Scientist: The design is a nanobody against a GGDEF domain-containing protein from Gammaproteobacteria.

The target sequence is: LFQFLERLLAEKAGKSPVAVLMLDLDRFKPINDQHGHPAGDAVLYAIAERLSACVSQDDTVARMGGDEFPLLLPSQGDREIALKRAIQVAELILGRLARPFPLEGREFFVTASIGVALS

The starting nanobody is: QVQLQESGGGLVQAGGSLRLSCAASGSTGSIYRMGWYRQAPGKQRELVAVIIGEKAYYADSVKGRFTISRDNAKNTVYLQMDSLRPEDTAVYYCNARTLREILRNYWGQGTQVTVSS

In silico complex, binder last:
């Protein structure tokens, strides 16, 4: 877990800062327990699509531990610019995830927590 | 690593039809999305159609004319293009998205579609 993030940061970090968003999904385990792994996978892929839409092609969307998504946001600016963008992206993500996930004739609701750090 | 091989492009008159195919090979087990993008000269690459699981999604400009489908046994996606118009002329690129640890996009080499008036 820790080594995975260090490896990703080494690949992305040059001399410029990289912001890390750690997204943790709330209440995801019950989706698998109640609806099975295919439904849980469908929700995870739908989440990945919404995350991908909130970031640029230079950013990285990763997945750890089934319900954690680290996102790496390289910056061309200084640390204050990097942090401001990271907070804006985090707020956008939370807003987009708040919309229901209409999958397989059902609506799933997923909430998330996001931590922000700079490399 | 995923490799994508496109086929089926060519020259067709307006109103005609073409069917594109894209076969995925390599480490295909984590592919969750396959689809098609296109790029006309001097324009940005744009989404045409994608399939995620069993659901298909289309750009507004092609709805009702194009149909995406998938053969999971062959890891192949198809784009049936009907009622073609000159503005559909572009290089069509197959795209696959995987998610194991890192969300990755893979692209084919592109296949030219030319629709003459």
């Amino acid at each position: 877990l820790f080594q995975f993030l260090e490896r990703l940061l080494a690949e992305k970090a040059g001399k410029s800062p990289v912001a890390v968003l750690m997204l943790d999904l709330d209440r995801f385990k019950p989706i698998n327990d109640q609806h099975g792994h295919p439904a849980g996978d469908a929700v995870l892929y739908a989440i990945a699509e919404r995350l991908s839409a909130c970031v640029s092609q230079d950013d990285t969307v990763a997945r750890m531990g089934g319900d954690e998504f680290p996102l790496l946001l390289p910056s061309q600016g200084d640390r204050e610019i990097a942090l401001k963008r990271a907070i804006q992206v985090a707020e956008l993500i939370l807003g987009r995830l708040a919309r229901p996930f209409p999958l397989e004739g059902r609506e799933f609701f997923v909430t998330a927590s996001i931590g922000v750090a700079l490399s | 690593q995923v490799q994508l091989q496109e086929s089926g492009g060519g020259l067709v008159q307006a109103g005609g039809s073409l069917r594109l195919s894209c076969a995925a090979s390599g480490s295909t087990g984590s592919i969750y999305r396959m689809g098609w993008y296109r790029q006309a000269p001097g324009k940005q690459r744009e989404l045409v159609a994608v399939i995620i699981g069993e659901k298909a999604y289309y750009a507004d400009s092609v709805k009702g004319r194009f149909t995406i489908s998938r053969d999971n046994a062959k890891n192949t996606v198809y784009l049936q293009m009907d009622s073609l118009r000159p503005e559909d002329t572009a290089v069509y690129y197959c795209n696959a998205r995987t998610l194991r640890e890192i969300l990755r996009n893979y692209w084919g080499q592109g296949t030219q579609v030319t629709v003459s008036s």

With each chain numbered sequentially, rather than by an antibody scheme, how does it sit?

Colleague: All the structures and binding outcomes here come from computation, not from measurement. The nanobody surrounds the target's helical E49 with R33 and R97, which form salt bridges to it, Y32, which hydrogen-bonds to it, and I52, which rests against it. Y32 also touches the target's Y45, and R97 hydrogen-bonds to its S52.

Further along CDR3, the backbones of E101 and L103 hydrogen-bond to the backbones of R63 and V61 in a target loop. Among the binder's side chains, L99 meets R63, E101 meets F4, I102 meets L8, and L103 lies against A48 and V61. This design is our first baseline.

Scientist: What does G53L do in CDR2?

Colleague: It is predicted to bind worse. The glycine has no lasting contact with the target, and the leucine variant cannot be placed reliably, so contacts offer no explanation. The baseline stays.

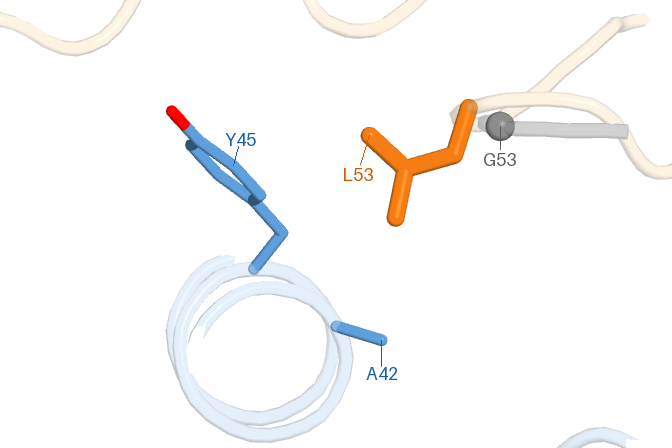
G53L near the target's A42 and Y45, with the old side chain in gray, the new one in orange and target residues in blue. The close-ups each come from a single predicted structure, whose polar contacts are dashed; only those that persist from model to model count as bonds in the text.

Scientist: And L103F, in CDR3?

Colleague: Computed binding goes down sharply. The leucine fits against the target's A48 and V61, whereas the phenylalanine variant has no dependable binding position. Both residues are hydrophobic, so the ring's size or shape may be the difficulty.

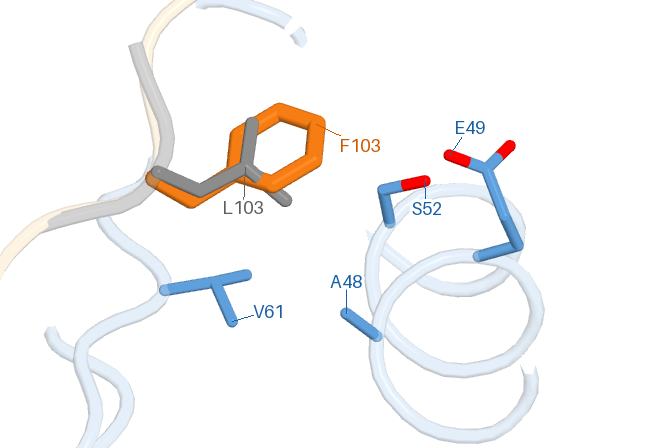
L103F with the target's A48, E49, S52 and V61.

Scientist: What about L99Q in the same loop?

Colleague: Predicted affinity decreases greatly. The leucine leans on the target's R63, and with glutamine the complex is too uncertain to read. An arginine has a hydrocarbon stem, which plausibly suits a nonpolar neighbor better than an amide.

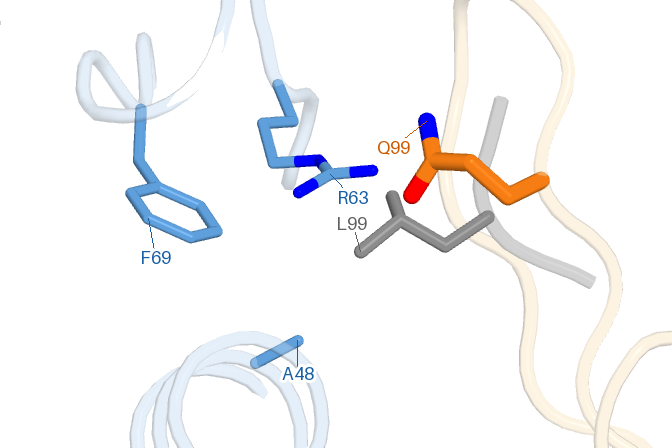
L99Q with the target's A48, R63 and F69.

Scientist: How does R97I fare?

Colleague: The predicted effect is strongly negative. Isoleucine can supply neither the arginine's salt bridge to the target's E49 nor its hydrogen bond to S52. Losing those polar links is a likely cause, though the variant gives no trustworthy structure to check.

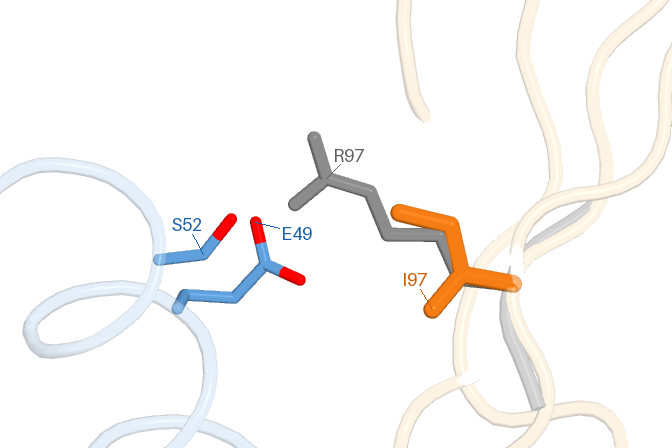
R97I laid onto the earlier design's pose, with the target's E49 and S52.

Scientist: What if position 99 takes a charge, with L99D?

Colleague: That variant is predicted to bind much worse. Aspartate could in principle pair with the target's R63, but no convincing arrangement emerges. Together with the glutamine result, this suggests that leucine's nonpolar bulk is what counts there.

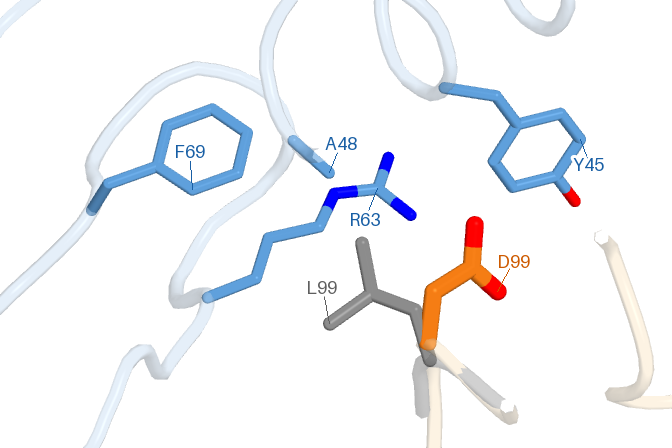
L99D laid onto the earlier design's pose, with the target's Y45, A48, R63 and F69.

Scientist: And an acid at 103, L103E?

Colleague: Computed binding falls a long way, and the nanobody's placement becomes uncertain. The leucine's partners on the target, A48 and V61, are nonpolar and would offer a carboxylate little in return for shedding its water.

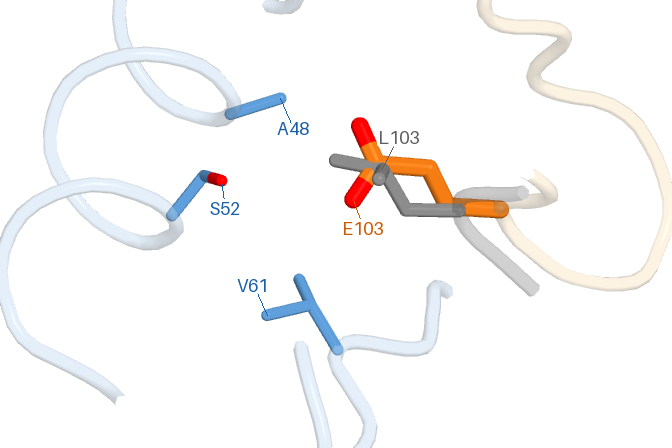
L103E laid onto the earlier design's pose, with the target's A48, S52 and V61.

Scientist: What happens with Y32T in CDR1?

Colleague: There is a large decrease in predicted affinity. The tyrosine lies against the target's Y45 and E49 while hydrogen-bonding to E49. Threonine also has a hydroxyl, but probably lacks the reach and the broad face to do the same job. Its variant yields no reliable complex.

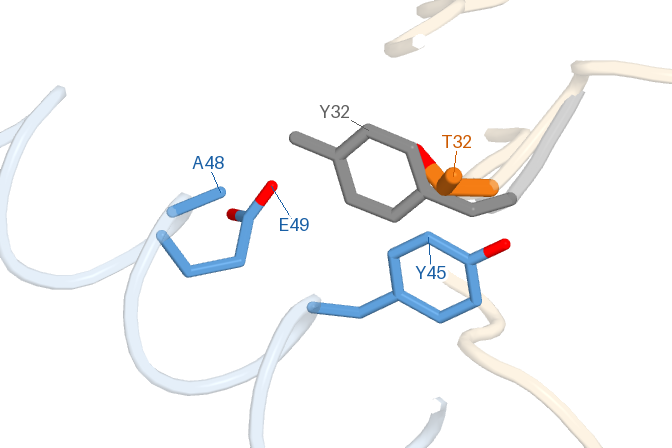
Y32T laid onto the earlier design's pose, with the target's Y45, A48 and E49.

Scientist: Back in CDR3, what about I102R?

Colleague: It is predicted to bind far worse, with no clear way of docking. The isoleucine makes a hydrophobic contact with the target's L8. A long, charged arginine is presumably a poor substitute, especially with the target's own R7 and R63 nearby.

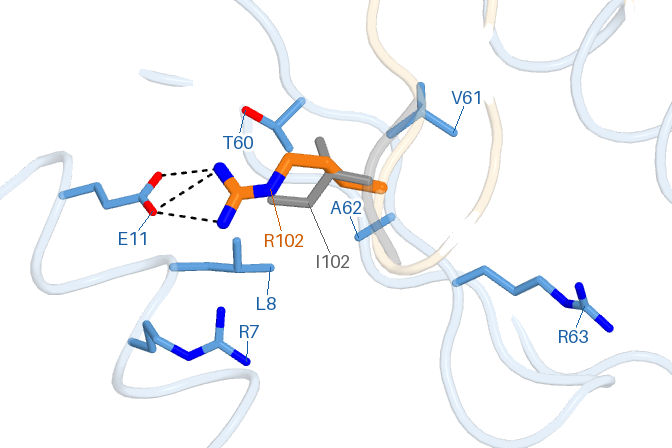
I102R with the target's R7, L8, E11, T60, V61, A62 and R63.

Scientist: How about L103V?

Colleague: Computed binding goes down. Valine keeps the backbone hydrogen bond and the side-chain contact with the target's V61, but no longer reaches A48. The binder's R97 gains packing against E49, which apparently does not make up for the shorter side chain. The starting design remains the baseline.

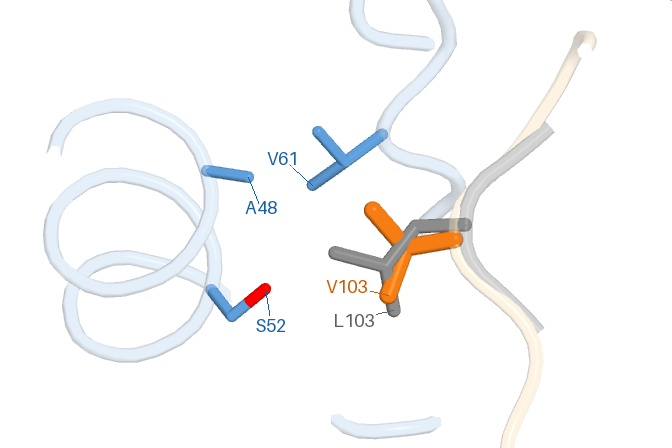
L103V with the target's A48, S52 and V61.

Scientist: What does reversing a CDR3 charge with R100D do?

Colleague: Predicted affinity increases. Both arginine and aspartate only graze the target's R63, so direct contacts do not account for it. Replacing a positive charge near R63 with a negative one might ease repulsion, but that is an inference. R100D joins the baseline.

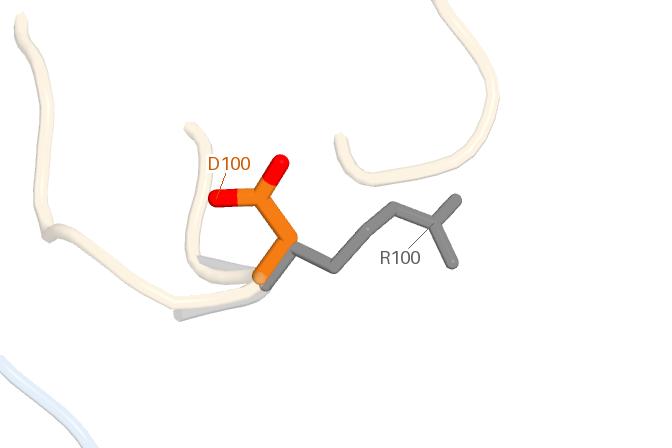
R100D, with no target residue close enough to be drawn.

Scientist: With R100D in place, what does G53L do?

Colleague: This variant is predicted to bind better. Where glycine makes no steady contact, leucine now rests on A42 and Y45 of the target helix, and the binder's L99 also reaches Y45. A methyl group and an aromatic ring are natural partners for leucine.

The same mutation lowers computed binding in the starting design, so its value seems to depend on the background, perhaps because R100D helps the nanobody settle into place. The baseline becomes G53L/R100D.

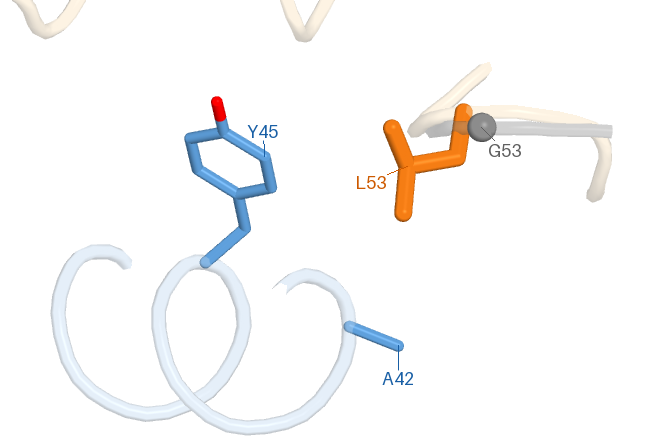
G53L with the target's A42 and Y45.

Scientist: What comes of R97Y?

Colleague: The predicted effect is negative, and large. The baseline's arginine forms a salt bridge with the target's E49, which neutral tyrosine cannot reproduce. As with isoleucine, no credible complex results, consistent with a need for positive charge here.

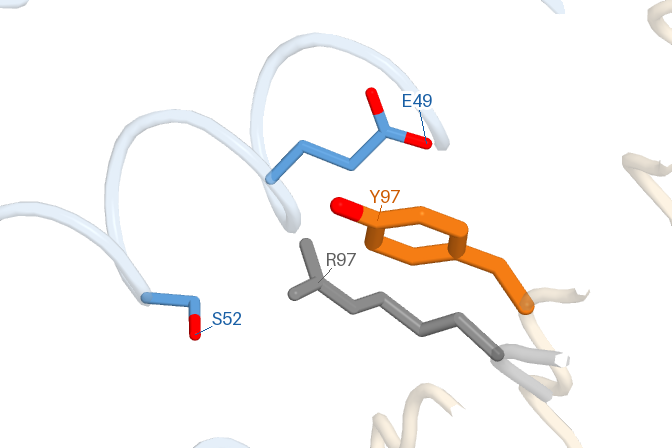
R97Y with the target's E49 and S52.

Scientist: And R97K?

Colleague: Predicted affinity decreases, though less severely. Lysine keeps the salt bridge to the target's E49, so charge alone does not seem to be enough. The contacts leave the gap unexplained, but arginine's longer reach and flat guanidinium group may suit the carboxylate better.

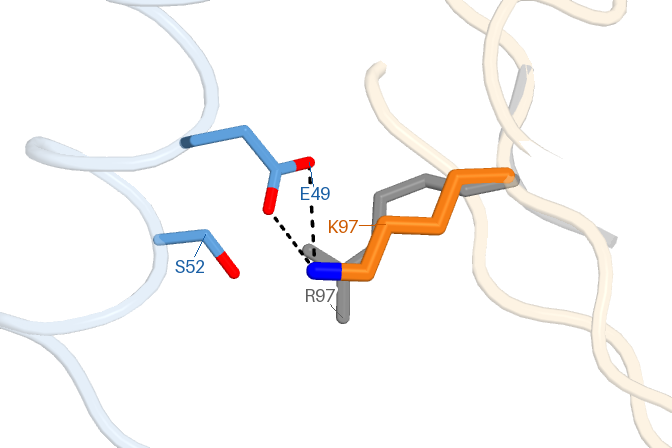
R97K with the target's E49 and S52.

Scientist: How does L103F behave on this baseline?

Colleague: It is predicted to bind worse, although by less than in the starting design. Phenylalanine preserves the contacts with the target's A48 and V61, including the backbone hydrogen bond, and extends to E49 and S52. Meanwhile the binder's I52 loses touch with E49. The ring may crowd that region, so touching more residues need not mean a better fit. Leucine stays.

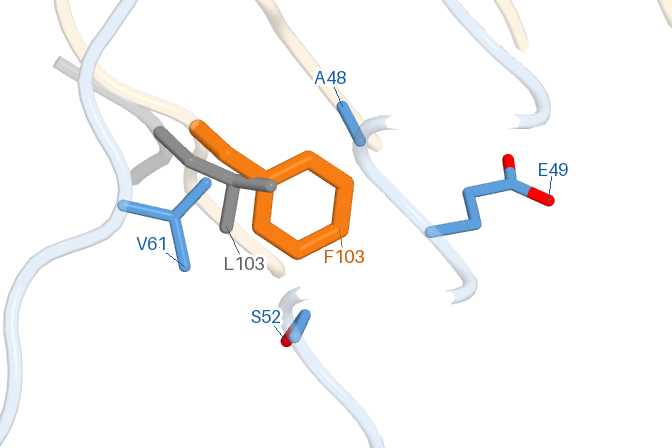
L103F with the target's A48, E49, S52 and V61.

Scientist: What about Y57T in CDR2?

Colleague: Computed binding goes up. Neither tyrosine nor threonine has a stable contact with the target, and the binder's L99 actually loses its contact with Y45. The interface does not explain the gain, which may be an indirect effect on the loop. Y57T is carried into the baseline.

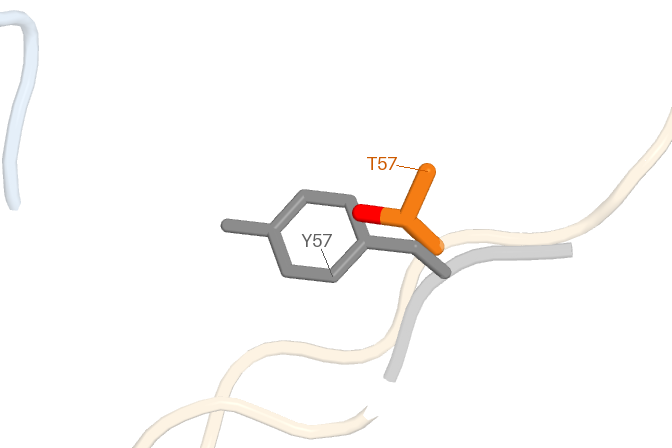
Y57T, with no target residue near enough to be drawn.

Scientist: And L103K?

Colleague: Predicted affinity decreases steeply. Lysine still touches the target's V61, reaches S52 and V55, and hydrogen-bonds to the backbone of S52, but it gives up A48 and leucine's backbone bond to V61. Elsewhere, the binder's R97 loses its salt bridge and packing with E49, and E101 loses its backbone bond to R63.

New contacts form between the binder's Y32, I52 and L99 and the target's A48, Y45 and L44, respectively. It looks as though the nanobody shifts to accommodate the charge and sacrifices its anchors. The mutation is not kept.

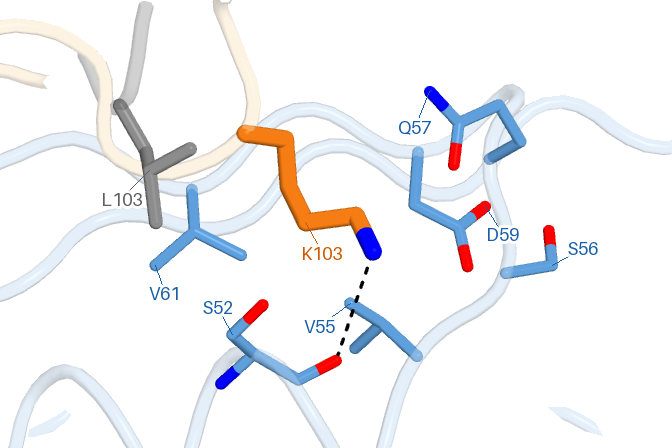
L103K with the old binder laid onto the new pose, showing the target's S52, V55, S56, Q57, D59 and V61.

Scientist: Which design comes out best overall?

Colleague: G53L/Y57T/R100D, which is predicted to bind far better than the start, with moderate confidence in the modelled interface.

Its sequence is: QVQLQESGGGLVQAGGSLRLSCAASGSTGSIYRMGWYRQAPGKQRELVAVIILEKATYADSVKGRFTISRDNAKNTVYLQMDSLRPEDTAVYYCNARTLDEILRNYWGQGTQVTVSS

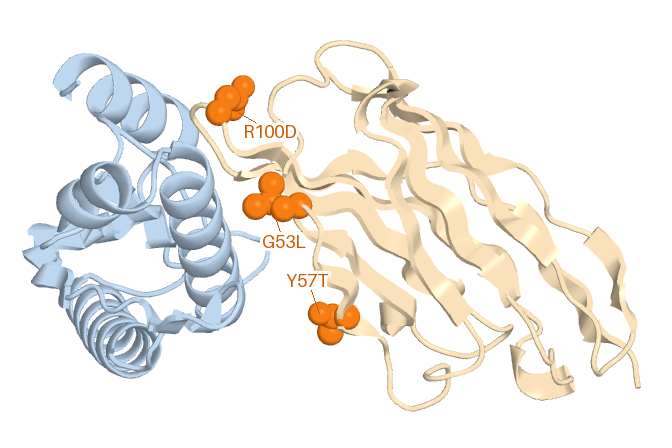
The whole final complex, with the target in pale blue, the binder in pale orange and the side chains that differ from the start as orange spheres.

Scientist: So what does this target want from a binder?

Colleague: The predictions favor positive and hydrogen-bonding partners around the target's E49. Arginine at binder position 97 does better than lysine, and tyrosine at 32 far better than threonine. R33 and I52 also meet E49, though neither is varied.

They also favor a CDR3 whose backbone pairs with the target's V61 and R63, with hydrophobic side chains alongside: L99 against R63, I102 against L8 and T60, and L103 against A48 and V61. The binder's E101, also untested, touches F4 and forms a salt bridge with R7 in the final model. At the margins, aspartate at 100 and threonine at 57 are preferred for less clear reasons, and leucine at 53 covers A42 and Y45 once D100 is present.

The changes to avoid, on these predictions, are removing the charge at 97, shrinking Y32, putting polar or charged residues at 99, 102 or 103, and exchanging L103 for a smaller or bulkier hydrophobe.